# Mutating a minibinder against a Xanthomonas nuclear transport factor 2 family protein

The target is a nuclear transport factor 2 family protein from Xanthomonas.

Target sequence: MNEKKDAERLMSELLEFAKKMLAQHGEFHPFGAYLSSSEEIVQVGVEGGSAREKVARIEASFRDLAARGGVRVFGIATNIDLAAGDGRVADAIQVFLEHRDGYCADVFFRYELDEGLTILETSAQQGDRRLFALSH

Starting binder: PNYTILPISLDGVIEYLIKPKEKDKPPDADEVIADIRRIIASYPDKDKVRIYVYLQKGNPEADEAREKIRKEKFKQVRYVIII

Predicted structure:
């Protein structure tokens, strides 16, 4: 089974939901999702708290799930400010992805929200594994 | 009912959120199943329908409702677990 294929499937679900929340409401709050070993996609949200607190709650919950087994890949979507190449700050959707078998990435979707949502560019970088138990 | 149904459709994908009105009162599974069936039936392209069902983590009644809805095997349903 291809780790990147699993991660891209989950990323698509996270991205589509974030885009719709942005288009409908002008914002979205941090949320997570996971793909189970049984091929089920489950989304996770948090009521209340700051964006940082919501991410911390999601990560703690995902560490517990990882310890129990049965998850192939986790994803966390956040709205962030991203430095543009010209020094300006731009809005982006960040999707963190961590697969049980090692794949880990942060993917960034720069966007503008004026008379509608426009995704401008995509970039990716190596993620920092922190949800599945590690052989450090 | 103790839940709301919120459309969020864009661009030919038809999406609904089913959210409890009160944090600690999970929806009645039979009522939710009937609403899911009605929503899906109202659209000719059922593969374009997506329904997000919000459920509170750690609530045994919500766990029971999720399991009852899961047995219907709706392809269109995703669960959102609130922690």
């Amino acid at each position: 089974m291809n780790e990147k294929k699993d991660a891209e499937r989950l990323m698509s679900e996270l991205l589509e939901f974030a885009k719709k929340m942005l288009a409908q409401h002008g914002e979205f709050h941090p949320f997570g999702a996971y793909l189970s070993s049984s091929e089920e996609i489950v989304q996770v949200g948090v009521e209340g708290g700051s964006a940082r607190e919501k991410v911390a709650r999601i990560e703690a919950s995902f560490r517990d799930l990882a310890a129990r087994g049965g998850v192939r890949v986790f994803g966390i979507a956040t709205n962030i400010d991203l430095a543009a190449g010209d020094g300006r700050v731009a809005d982006a959707i960040q999707v963190f992805l961590e697969h049980r078998d090692g794949y880990c990435a942060d993917v960034f979707f720069r966007y503008e929200l004026d008379e509608g949502l426009t995704i401008l560019e995509t970039s990716a970088q190596q993620g920092d594994r922190r949800l599945f138990a590690l052989s450090h | 009912p103790n839940y709301t149904i919120l459309p969020i459709s864009l661009d030919g994908v038809i999406e609904y959120l089913i959210k409890p009105k009160e944090k600690d009162k999970p929806p009645d599974a039979d009522e939710v199943i009937a609403d899911i069936r009605r929503i899906i039936a109202s659209y000719p392209d059922k593969d374009k329908v997506r329904i997000y069902v919000y459920l509170q983590k750690g609530n045994p009644e919500a766990d029971e409702a999720r399991e009852k809805i899961r047995k219907e095997k709706f392809k269109q349903v995703r669960y959102v677990i609130i922690i």

All structures and mutation effects here come from computational prediction, not measurement.

## Trial 1: R78E and V80L

In the starting binder, our first reference, strand 4 residue R78 forms a salt bridge with target E13, and its neighbor V80 rests against target Q43. For this variant, we'd expect far weaker binding. No reliable bound pose emerges. Repulsion between the new glutamate and E13 is plausible, though V80L may contribute. Both mutations are dropped.

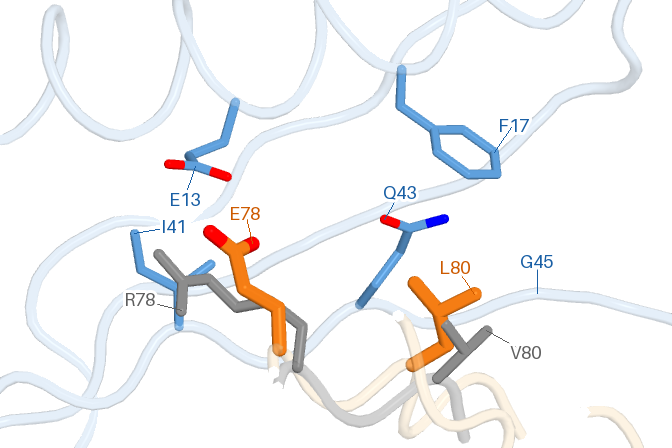
R78E and V80L, overlaid on the reference pose near target E13 and Q43, with old side chains gray, new ones orange and target residues blue. The close-ups each come from a single predicted structure, whose polar contacts are dashed; the description keeps to bonds found in a majority of the models.

## Trial 2: L6E and Y79F

Binder L6, on strand 1, has no stable target contact, while Y79, on strand 4, pairs its backbone with target Q43. Predicted binding is greatly improved, and this variant becomes the reference.

E6 hydrogen-bonds to target H25, and F79 keeps the backbone pairing. Binder I8 now meets target K20 and Q24, and binder L10 meets target K19, while binder S9 loses its bond to Q24. Strand 1 may sit better against the target helix, but neither mutation can be credited alone.

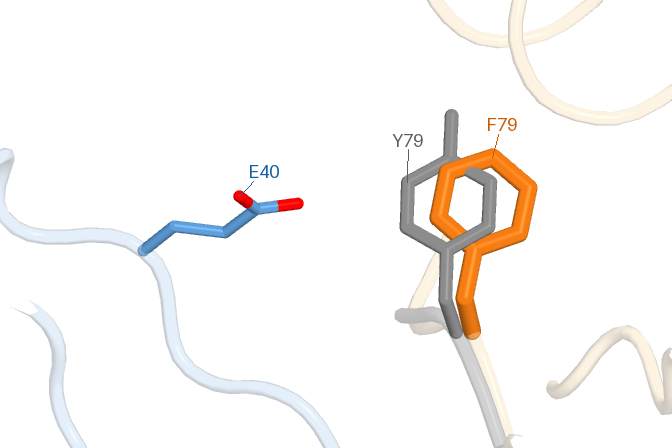
Y79F beside target E40.

## Trial 3: R66Y and I81S

Binder R66, on helix 2, forms a salt bridge with target E40, and binder I81, on strand 4, makes backbone hydrogen bonds with target Q43 and G45. The predicted verdict on binding is much worse, so the reference stands. The variant cannot be placed confidently, perhaps because it loses both a positive charge and a strand-favoring isoleucine.

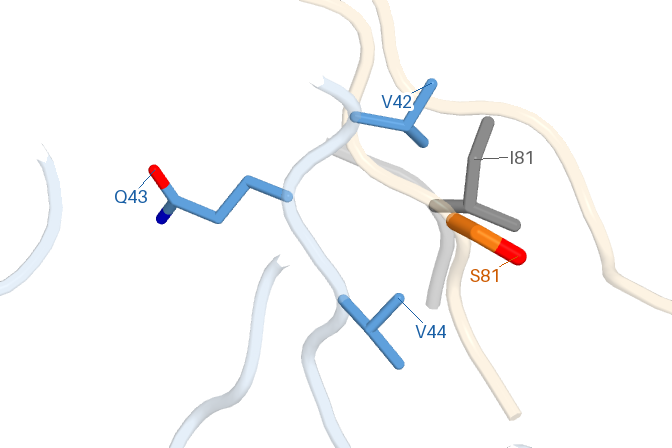
I81S alongside target V42, Q43 and V44.

## Trial 4: I14T

Binder I14, on strand 2, makes no lasting contact with the target. Introduced here, I14T is a large predicted improvement for binding and is carried forward. Threonine makes no stable contact either. Elsewhere, binder L10 and E15 gain packing against target A23 and F17, respectively, while binder P7 loses a backbone hydrogen bond to target Q24. The benefit appears indirect.

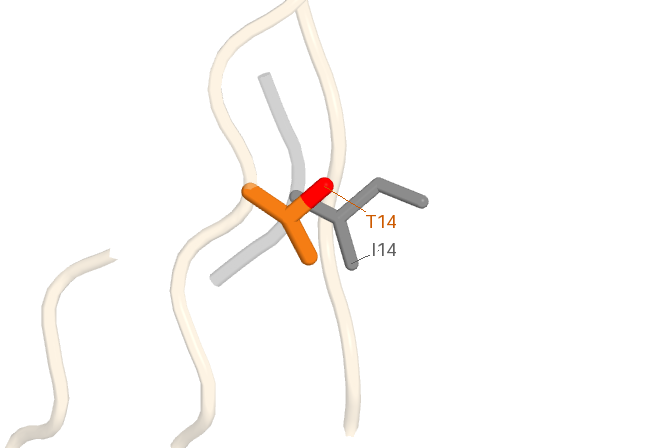
I14T, with no target residue close enough to draw.

## Trial 5: K57G and I82L

Binder loop residue K57 lies near the similarly charged target R68, and binder I82, on strand 4, touches target G45. We'd expect this variant to bind more weakly than the reference, which stays.

G57 has no stable partner, and L82 reaches target G45 and E47. Binder L10, E15 and I83 lose packing against target A23, F17 and R57, respectively. A looser loop or altered strand might outweigh any relief from repulsion.

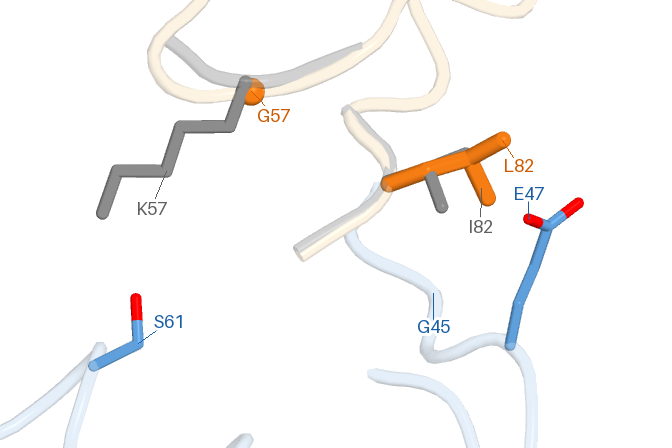
K57G and I82L with target G45, E47 and S61.

## Trial 6: I8V

Binder I8, on strand 1, nestles against target K20, M21 and Q24. Binding under I8V is predicted to be preserved. Valine reaches the same residues, suggesting that isoleucine's extra carbon is dispensable, although binder E15 slips off target F17. The reference keeps I8.

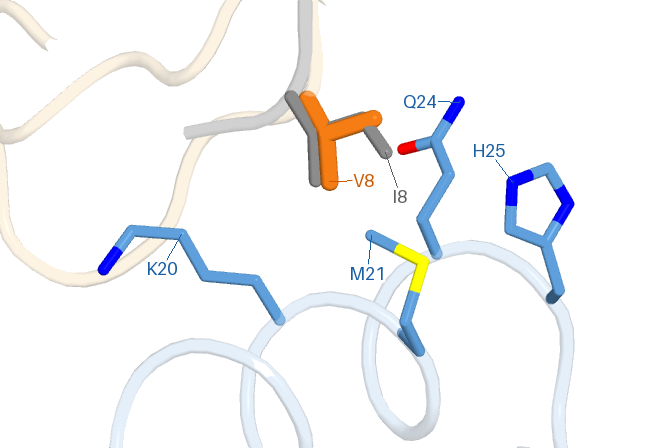
I8V among target K20, M21, Q24 and H25.

## Trial 7: Y52I

Binder Y52, on strand 3, lies against target F17. The computed verdict on binding is far worse, so tyrosine stays. Isoleucine still touches F17, but binder L10 and E15 lose packing against target A23 and F17, and binder K23 loses its salt bridge to target E47. The broad aromatic ring may position the binder in a way that a branched side chain cannot.

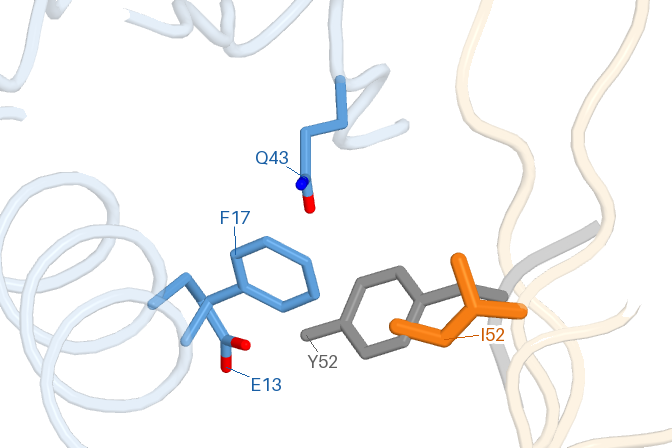
Y52I near target E13, F17 and Q43.

## Trial 8: E64I

Binder E64, on helix 2, has no consistent target partner. In this binder, E64I is predicted to be neutral for binding and is not kept. Isoleucine finds no partner either, which probably explains why removing the charge matters little.

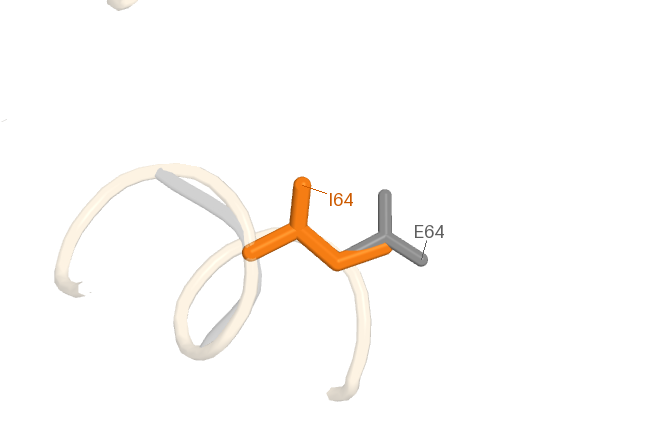
E64I, with no target residue within drawing range.

## Trial 9: R78K

In the reference, binder R78 pairs with target E13 and leans on target I41. For the R78K variant, we'd expect much weaker binding, so arginine remains.

Lysine only grazes E13, and binder L10 and E15 lose their packing with target A23 and F17. Positive charge alone seems insufficient: arginine's longer reach and flat, hydrogen-bonding guanidinium group probably matter.

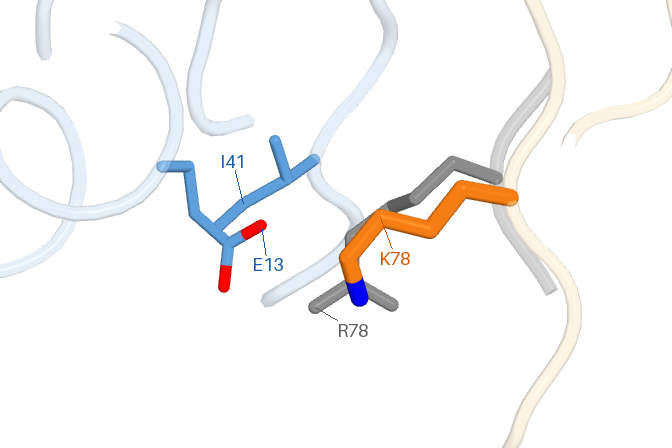
R78K with target E13 and I41.

## Trial 10: R66L and R78E

Binder R66 and R78 form salt bridges with target E40 and E13, respectively. Modelled binding is severely impaired, and the reference is unchanged. No dependable pose is found. Removing both arginines and placing an acid near E13 likely spoils the charge match, though their separate effects are unresolved.

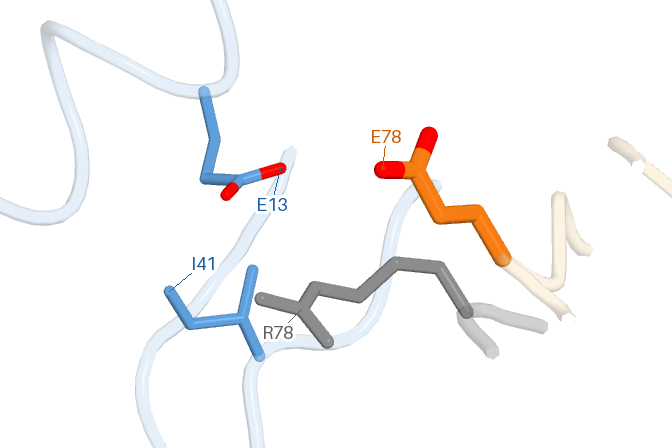
R78E with target E13 and I41.

## Trial 11: E15Q

Binder E15, on strand 2, contacts target F17 and K20, forming a salt bridge with the latter. The predicted verdict is improved binding, and E15Q joins the reference. Glutamine retains both packing contacts without the salt bridge. A neutral side chain may be easier to shield from water beside F17, repaying the lost attraction.

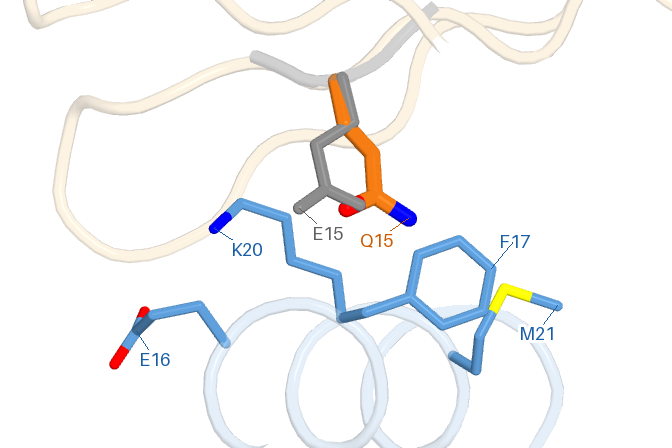
E15Q near target E16, F17, K20 and M21.

## Trial 12: Q15L and E31L

Binder Q15 rests on target F17 and K20, while binder E31, on helix 1, has no stable target contact. Together, these mutations are predicted to be neutral for binding, and neither is kept. L15 holds the same partners and L31 gains none, while binder L17 loses touch with target M21. This fits the idea that position 15 needs packing more than charge.

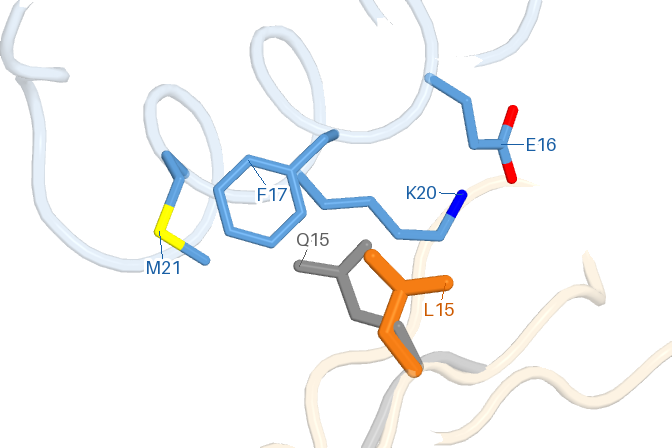
Q15L near target E16, F17, K20 and M21.

## Trial 13: R50E and R66I

Binder R50, on strand 3, forms a salt bridge with target E13, as binder R66 does with target E40. We'd expect this variant to bind far more weakly than the reference, so both arginines stay.

E50 pairs with target K20 instead, and I66 has no lasting contact. Binder Y52 gains target Q43, but binder L17 leaves target F17 and M21. The new contacts apparently cannot replace the lost salt bridges and hydrophobic packing.

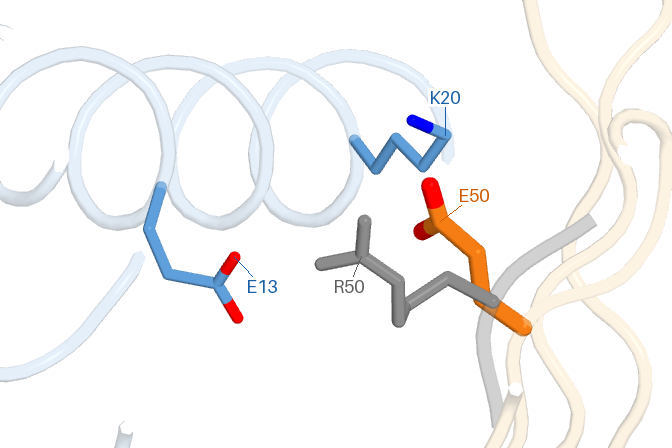
R50E with target E13 and K20.

## Trial 14: D11Y

Binder loop residue D11 forms a salt bridge with target K19. Binding under D11Y is predicted to be impaired, and aspartate is retained. Tyrosine merely brushes target L117, probably a poor exchange for the charge pair.

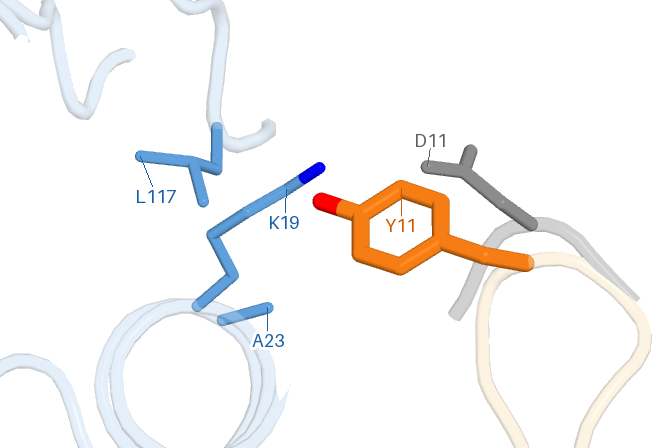
D11Y near target K19, A23 and L117.

## Trial 15: R78F and I81F

On binder strand 4, R78 engages target E13 and I41, and I81 bonds to the backbone of target Q43 and G45. Introduced together, the mutations are a major predicted setback for binding and are discarded. The bound pose is uncertain. Phenylalanine cannot replace arginine's salt bridge, and a ring at position 81 might crowd the paired strands.

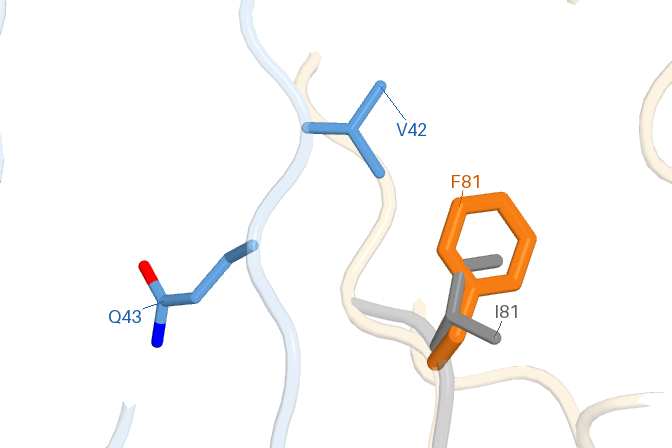
I81F, overlaid on the reference pose beside target V42 and Q43.

## Trial 16: I83Y

The binder's C-terminal I83 touches target V44, V46 and R57, and its backbone hydrogen-bonds to target G45 and R57. With I83Y, we'd expect binding on par with the reference, which keeps isoleucine. Tyrosine packs against target V44 and S61 and pairs its backbone with target G45 and E47, apparently an even trade.

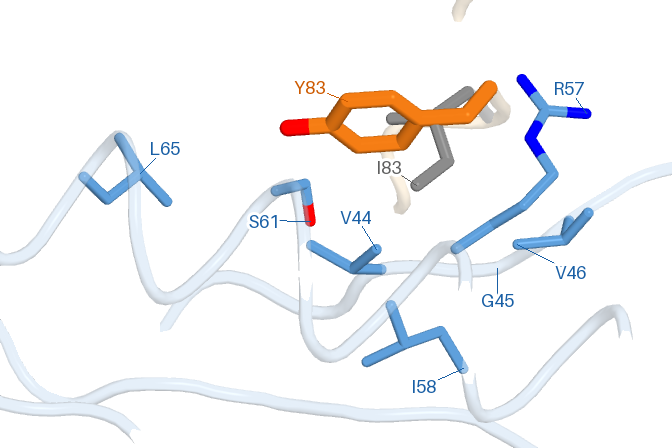
I83Y among target V44, G45, V46, R57 and S61.

## The best design and what the target favors

The best design carries L6E, I14T, E15Q and Y79F. Its interface is confidently modelled, and its predicted binding is far stronger than the starting binder's.

Final binder: PNYTIEPISLDGVTQYLIKPKEKDKPPDADEVIADIRRIIASYPDKDKVRIYVYLQKGNPEADEAREKIRKEKFKQVRFVIII

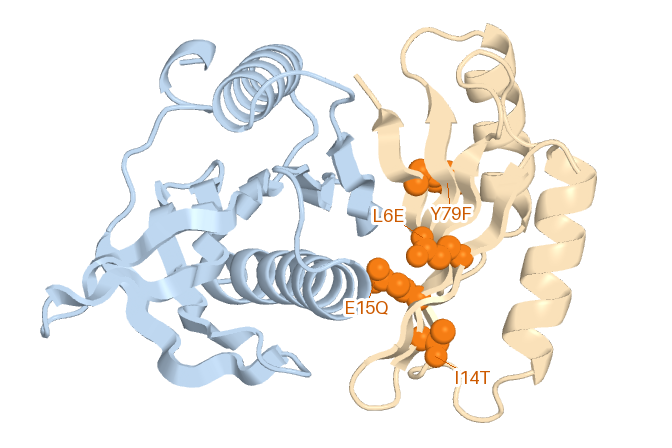
The final complex, with the target pale blue, the binder pale orange and side chains that differ from the start as orange spheres.

The predictions favor a binder whose residues 79, 81 and 83 pair their backbones with target Q43 and G45, while arginines at binder positions 50, 66, 70 and 78 meet target E13 and E40. R78 has the clearest support, since even lysine fares poorly. R50 and R66 change only alongside other residues, and R70 is untested.

Around target F17, the favored binder offers aromatic Y52, hydrophobic L17 and an uncharged residue at position 15. Further along that target helix, it packs aliphatic side chains at positions 8 and 10, and its D11 and E6 face target K19 and H25. Threonine is preferred to isoleucine at binder position 14, despite making no stable target contact.

The predictions tolerate I8V, E64I and I83Y. They argue against removing the arginines that face target acids, trading the ring at position 52 for isoleucine, or giving up the salt bridge to target K19.